Target: the ATP synthase epsilon chain from Clostridia.

Target sequence: MIYVEKQSKLTIVTNDNKKVEEAVVSVVTESDEGKIEILPNHTKSIISTIPTVTTFISSDGKEKNLFTSSGIIYIDNNSIKFCCDSINWPEEIDLDRAKLAEERAKKRLSEKGNTDTERAKNALLRAKARIEIKKNI

Starting minibinder sequence: SSAAEEDKRKMLAGLRGALARLEAMDLDNPTAHEARRITRQLDDILDRYGLPKELDEVVFKLGRLVDNVDYPSKEAQDALKKIKRMIEEILAAN

The two are predicted to dock like this:
Amino acid sequence: MIYVEKQSKLTIVTNDNKKVEEAVVSVVTESDEGKIEILPNHTKSIISTIPTVTTFISSDGKEKNLFTSSGIIYIDNNSIKFCCDSINWPEEIDLDRAKLAEERAKKRLSEKGNTDTERAKNALLRAKARIEIKKNI
Amino acid sequence: SSAAEEDKRKMLAGLRGALARLEAMDLDNPTAHEARRITRQLDDILDRYGLPKELDEVVFKLGRLVDNVDYPSKEAQDALKKIKRMIEEILAAN
């Protein structure tokens, strides 16, 4: 019996038309309910994501880490389409800028009478994810 | 060019795009959708390349003013106009 290796097509599209297209054997990202892993032949799904470090393994076996902002993943027939606001490769991220963004978000979350908690929380998640990806290099 | 010079160049290019959007808007009668779109566009520039501190503060204020509203207030309109002026000044200086 010959084993046939299976893979999925990952397409990541952002509002500024950045695009990633790659054959992958796995994608790990995060929803508001926790981490999710997408393997080939995953059930047809629509998943809302939060800012996180997205990790995928290319069909050549290399692991790649990418910052992804909030978005939506559409999974259909080994097609993974990830539509989000922005992406960054680790080398595109300035750690000091990410730390400043983290401090601003923390300050905003601590403000009395906070009426914009969701935006500040998402800004904190974006900053923390950017810091995390730089620390693992 | 250096990494810092490249980031500044990309920030300025992003600001030209944001200014074009602001110029296409009627800032005396903006929609909440338009206002939120400007904040997201400028947040992306901030996250990737940085923004001058004063501009960052007004953008954050605008975001608070237009979150979950049907119509932007007079204060939100004023923040949009201030953002436009600040971007114009930054671009003129560079």

All structures described here were computed, and every effect on binding is a prediction drawn from them, not a measurement.

## Mutant 1: D44N

D44N removed the charge from binder Asp44, in helix 2, which lay close to the similarly charged target Asp16. The mutant ranked worse than the starting design and could not be placed reliably on the target. Any relief from repulsion was apparently outweighed by the value of a carboxylate near an arginine-rich surface.

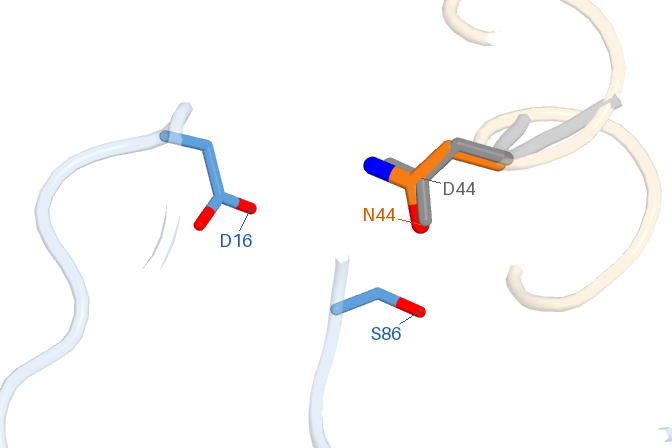
D44N with target Asp16 and Ser86, showing the old side chain in gray, the new one in orange and target residues in blue. Each close-up shows one of several predicted models, with close polar atoms joined by dashes; the text goes by what most predictions agree on, which may be fewer bonds.

## Mutant 2: F60L

In helix 3 of the binder, Phe60 rested against target Arg108, and F60L exchanged its ring for a branched aliphatic group. This was predicted to impair binding, and no dependable binding geometry emerged. Leucine probably gave up a favorable interaction between ring and arginine without supplying another attraction.

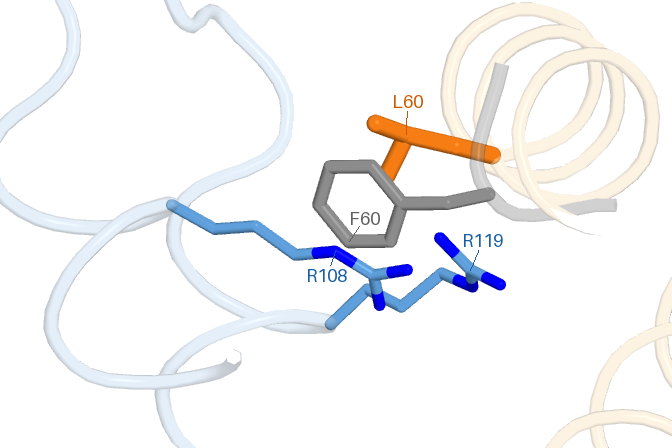
F60L beside target Arg108 and Arg119.

## Mutant 3: D47N

D47N neutralized binder Asp47, a helix 2 residue that formed salt bridges with target Arg126 and Arg130. The result was a poorer predicted binder with an uncertain position on the target. Because asparagine nearly matches aspartate in shape, the lost charge was the likely cause.

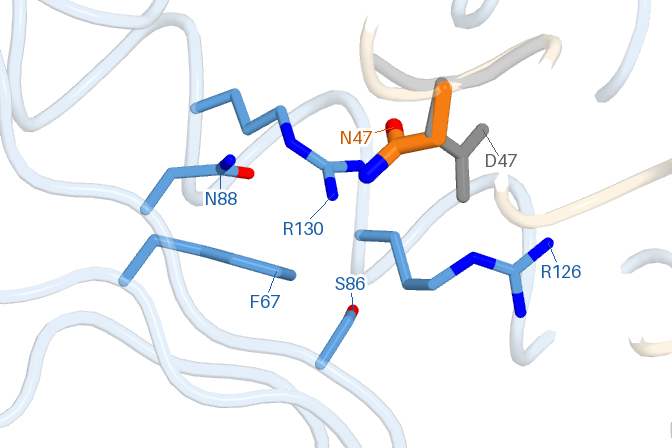
D47N laid onto the earlier design's pose, with target Ser86, Asn88, Arg126 and Arg130.

## Mutant 4: R48Q

Binder Arg48, in helix 2, made a salt bridge with target Asp16 but also sat near the positive target Lys18. The substitution R48Q ranked better and became the running best.

Gln48 hydrogen-bonded to target Asn88, made a backbone hydrogen bond with Arg97 and packed against Arg130. Elsewhere, binder Asp43 and Asp44 gained salt bridges to target Arg108 and Arg126, respectively, and binder Asp47 met target Ala101. The bridges from binder Asp47 to target Arg130 and from binder Asp56 to target Arg108 were lost, as was the packing of binder Arg64 against target Asp116. A neutral amide plausibly suited these basic surroundings better than another cation.

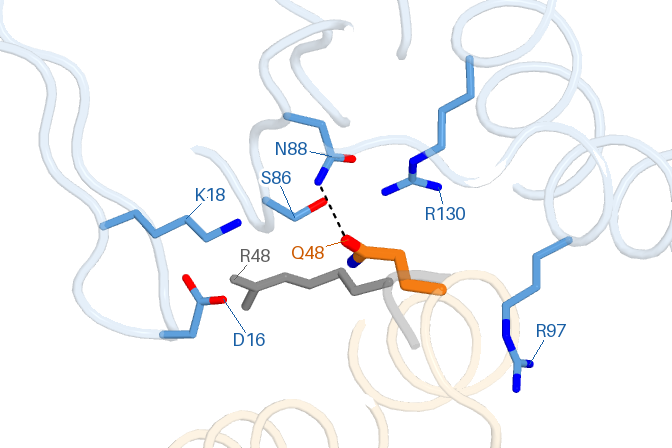
R48Q among target Asp16, Lys18, Asn88, Arg97 and Arg130.

## Mutant 5: D43W

With Gln48 retained, D43W put tryptophan in place of binder Asp43, the helix 2 salt-bridge partner of target Arg108 and Arg119. The mutant ranked far worse than the running best, and modelling gave no trustworthy complex. Both the missing charge and the bulk of the indole may have contributed.

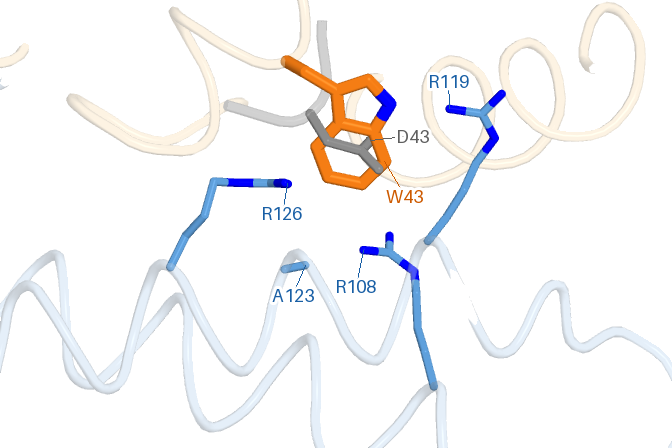
D43W with target Arg108, Arg119, Ala123 and Arg126.

## Mutant 6: K8L

K8L replaced binder Lys8, a helix 1 residue with no persistent contact to the target. It was predicted to impair binding severely and left the binder's placement unresolved. The contacts did not explain this result, although an effect on the binder's own fold was possible.

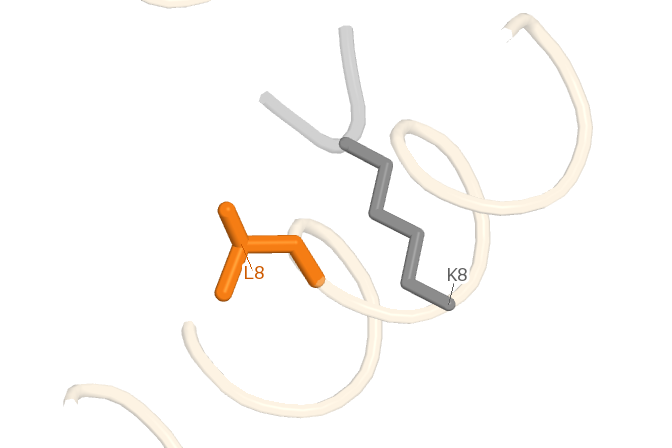
K8L laid onto the earlier design's pose, with no target residue near enough to be drawn.

## Mutant 7: G17F

Binder Gly17, in helix 1, only grazed target Asn15, and G17F gave this position a large aromatic side chain. The mutant was a better predicted binder, so the substitution was carried forward with R48Q. Phe17 packed against target Asp16, and binder Arg37 gained a hydrogen bond to target Asn15, while binder Asp43 lost its bridge to target Arg108. The ring probably covered surface that glycine could not reach.

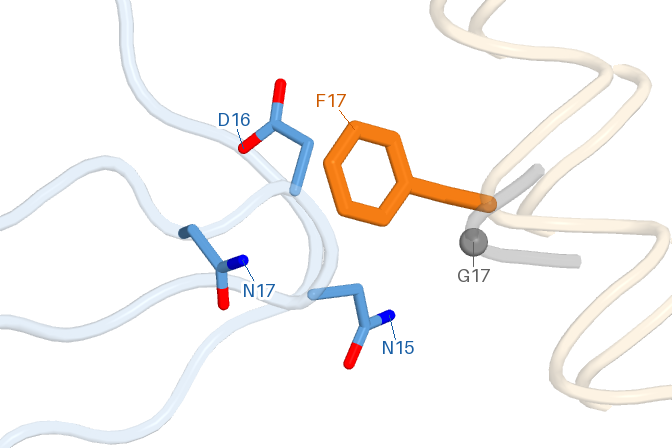
G17F beside target Asn15, Asp16 and Asn17.

## Mutant 8: D43Y

D43Y introduced tyrosine at binder Asp43, which in the running best formed a salt bridge with target Arg119. A far poorer predicted binder resulted, with no well-defined bound arrangement. The neutral hydroxyl apparently could not stand in for a carboxylate, and the ring may have crowded the site.

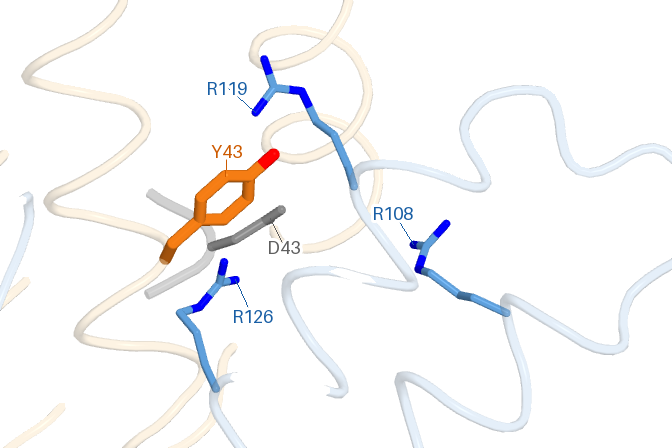
D43Y with target Arg108, Arg119 and Arg126.

## Mutant 9: D43R

D43R reversed the charge of the same binder residue, opposite target Arg119. This mutant ranked far worse, and its orientation on the target was unreliable. Repulsion between arginines was a likely factor. Taken with the aromatic replacements, the result suggested a need for a compact acid, although size and charge were never varied separately.

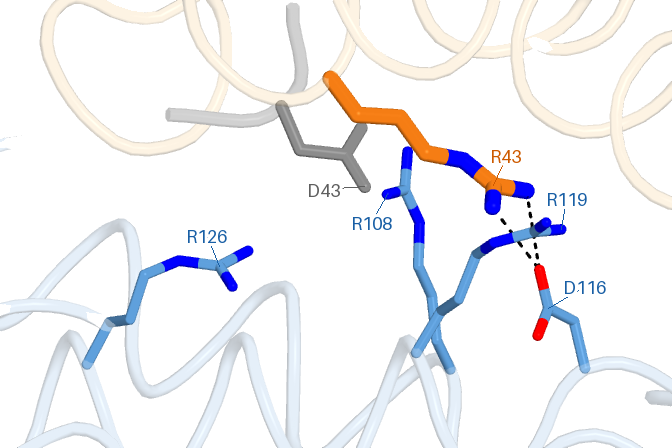
D43R among target Arg108, Asp116, Arg119 and Arg126.

## Mutant 10: F17N

Binder Phe17 lay against target Asp16, and F17N traded it for a small polar amide. The substitution was predicted to impair binding and was not kept. The new asparagine made only glancing contact with target Asp16, supporting the inference that the ring contributed through its broad packing surface.

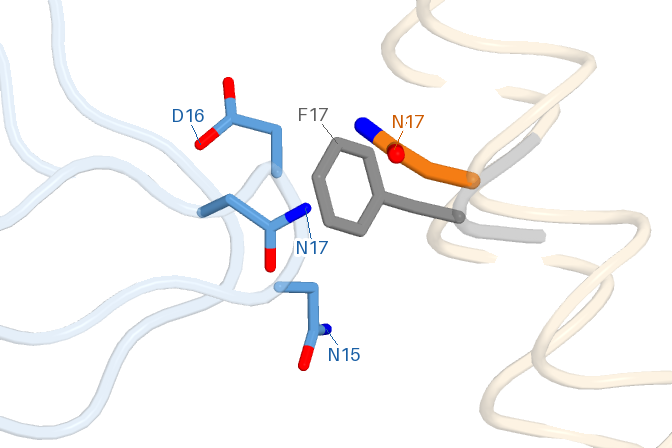
F17N next to target Asn15, Asp16 and Asn17.

## Mutant 11: D44T

D44T altered binder Asp44, which by this stage hydrogen-bonded to target Ser86 and formed salt bridges with Arg126 and Arg130. The mutant ranked far worse and yielded no credible docked structure. As with asparagine, loss of the charge probably mattered, and the beta-branched threonine may also have suited helix 2 poorly.

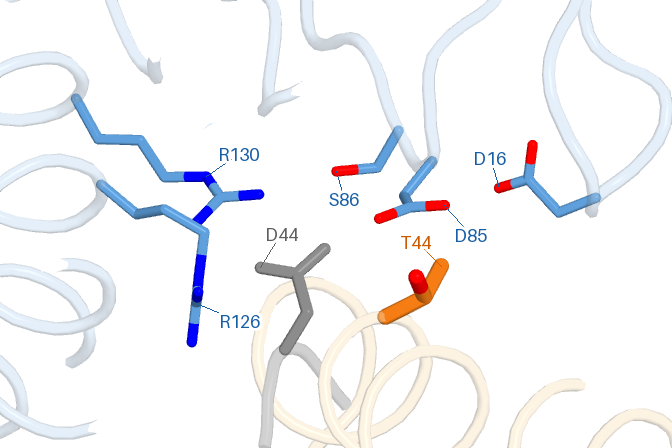
D44T with target Asp16, Asp85, Ser86, Arg126 and Arg130.

## Mutant 12: V59D

Binder Val59, in helix 3, just brushed target Arg119, and V59D placed an acid there. The mutant was a poorer predicted binder, even though Asp59 formed a salt bridge with that arginine.

Binder Thr39 also gained a hydrogen bond to target Arg119, and binder Asp47 regained its bridge to target Arg130. However, Asp47 no longer packed against target Ala101, and binder Arg37 lost its hydrogen bond to target Asn15. Valine may have supported packing between the binder's helices, in which case partly burying a charge could have cost more than the new bridges returned.

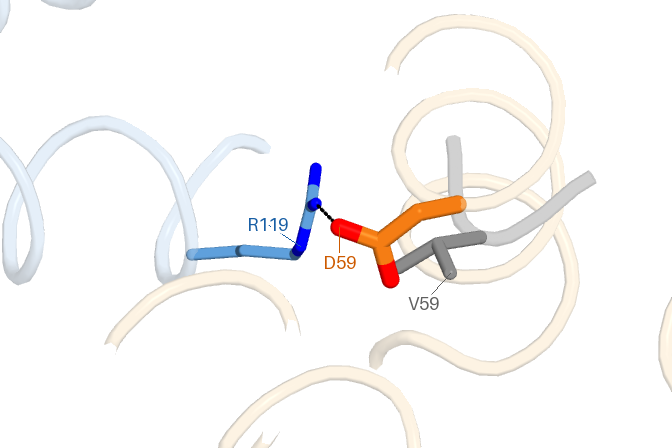
V59D beside target Arg119.

## Mutant 13: Q48D

Q48D put a shorter, acidic side chain at binder Gln48, which engaged target Asn88, Arg97 and Arg130. It was predicted to impair binding greatly, and no bound geometry could be assigned with confidence. Since arginine and aspartate both ranked below glutamine, this position seemed to favor the reach and hydrogen bonding of the neutral amide.

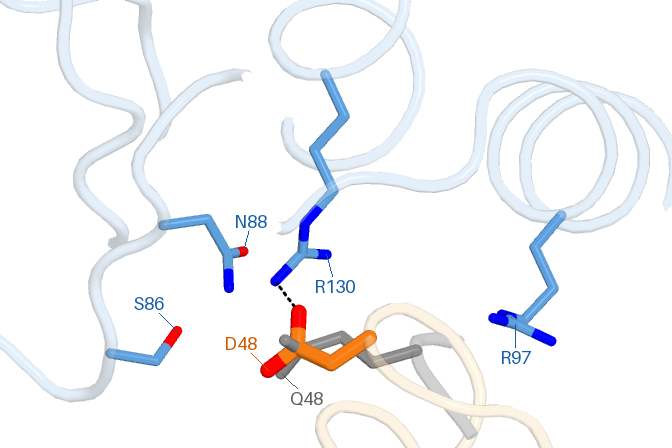
Q48D with target Ser86, Asn88, Arg97 and Arg130.

## Mutant 14: D67A

Binder Asp67, in a loop, lightly contacted target Thr115, Asp116, Thr117 and Glu118. D67A, which trimmed it to a methyl group, ranked better and joined the running best. Ala67 packed against target Asp116, and binder Asn68 gained a hydrogen bond to the backbone of target Thr115. Removing a negative charge probably let the loop settle against this acidic stretch.

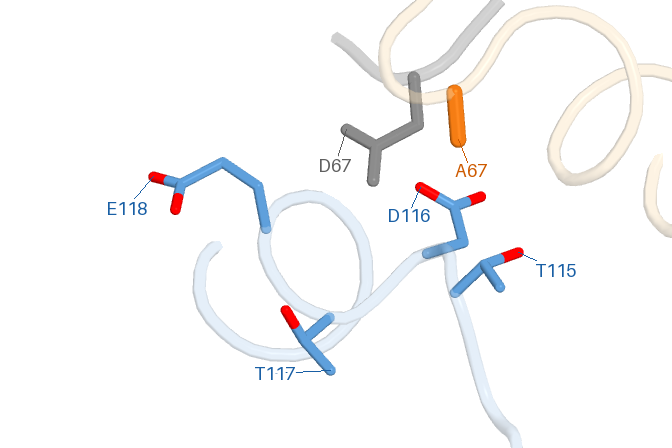
D67A alongside target Thr115, Asp116, Thr117 and Glu118.

## Mutant 15: F17H

F17H substituted a smaller, polar ring for binder Phe17, then in contact with target Asp16 and Asn17. The mutant ranked worse. His17 still packed against target Asp16 and added a hydrogen bond to the backbone of Asn15, while binder Asp47 bridged to target Arg130. Packing against target Asn17 was absent, however, and the polar gains apparently did not make up for the phenyl surface.

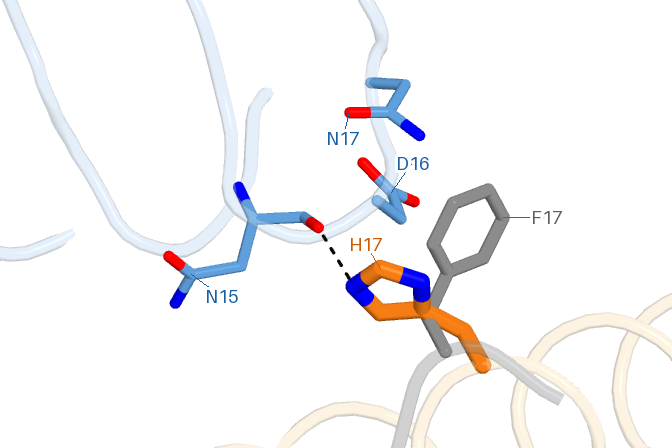
F17H with target Asn15, Asp16 and Asn17.

## Mutant 16: F60D

F60D replaced the ring of binder Phe60, which leaned on target Arg108, with a carboxylate. The substitution was predicted to improve binding greatly and was carried forward. Asp60 formed salt bridges with target Arg108 and Arg119. In addition, binder Thr39 packed against target Arg119, and binder Arg64 hydrogen-bonded to target Asn114. Together with the leucine result, this suggested that charge pairing served these arginines best, aromatic contact less well and aliphatic contact least.

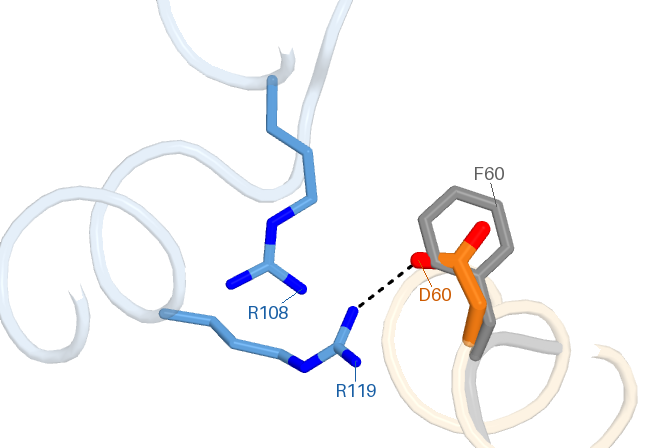
F60D beside target Arg108 and Arg119.

## Mutant 17: L46Q

Binder Leu46, in helix 2, packed against target Arg104, and L46Q made it polar at a similar size. The mutant was a better predicted binder and became the running best. Gln46 kept the same packing partner, so the contacts offered no clear explanation. An amide may simply have been more compatible with the charged surroundings.

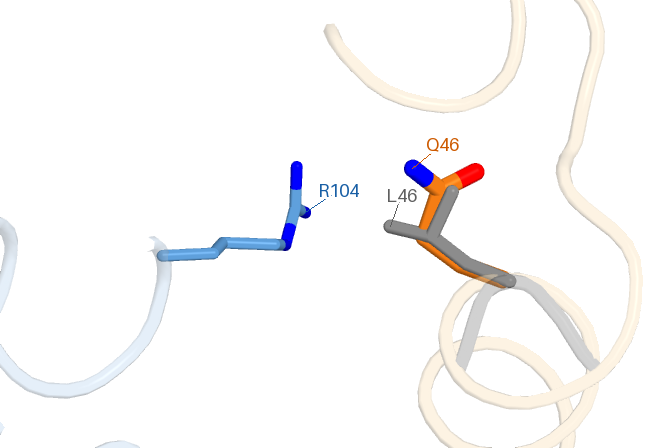
L46Q next to target Arg104.

## Mutant 18: D47E

D47E added a methylene group to binder Asp47, which touched target Ala101 and formed a salt bridge with Arg126. The mutant ranked about the same, and aspartate was retained. Glu47 kept both contacts and also bridged to target Arg130, but binder Asp44 lost its bridge to target Arg126, and binder Gln46 its packing against target Arg104. The gain and the losses appeared to cancel.

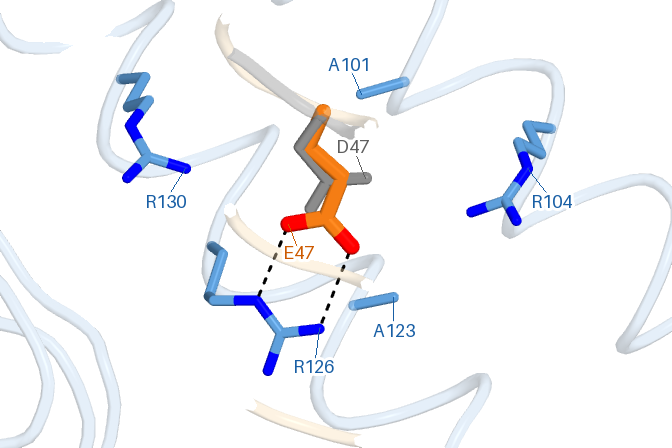
D47E among target Ala101, Arg104, Ala123, Arg126 and Arg130.

## Final design

The best design overall was mutant 17, which carried G17F/L46Q/R48Q/F60D/D67A. It ranked far better than the starting design, and its interface was predicted with confidence.

Final sequence: SSAAEEDKRKMLAGLRFALARLEAMDLDNPTAHEARRITRQLDDIQDQYGLPKELDEVVDKLGRLVANVDYPSKEAQDALKKIKRMIEEILAAN

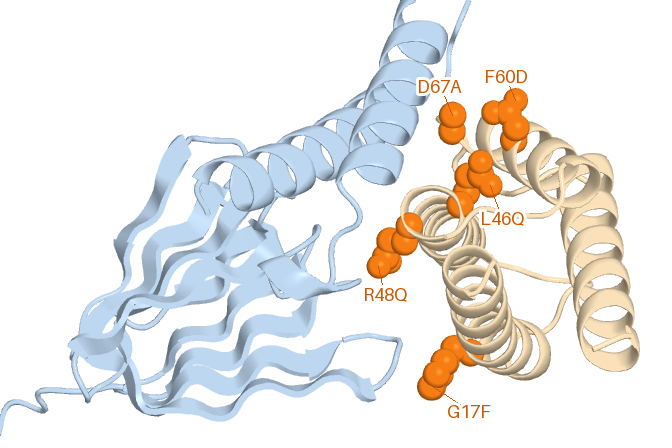
The final complex, with the target in pale blue, the binder in pale orange and side chains that differ from the start as orange spheres.

## What the predictions favored

The predictions favored acids on binder helices 2 and 3, facing the target's helical arginines. In the final model, Asp43 and Asp60 paired with target Arg119, Asp44 with Arg126 and Arg130, Asp47 with Arg126, and Asp56 with Arg104. Every tested removal of the charge at binder positions 43, 44 and 47 ranked worse or far worse, whereas glutamate was tolerated at 47.

Around this charged core, several positions favored neutral side chains. These were glutamine at binder position 48 for hydrogen bonding to target Asn88, glutamine at 46 against target Arg104, phenylalanine at 17 over target Asp16, and alanine at 67 beside target Asp116.

The predictions disfavored bulky or positive residues at binder position 43, either charge tested at 48, small or polar residues at 17, leucine at 8 or 60, and aspartate at 59 or 67. Negative charge therefore helped only at particular sites, and an added salt bridge or hydrogen bond did not by itself make a better predicted binder.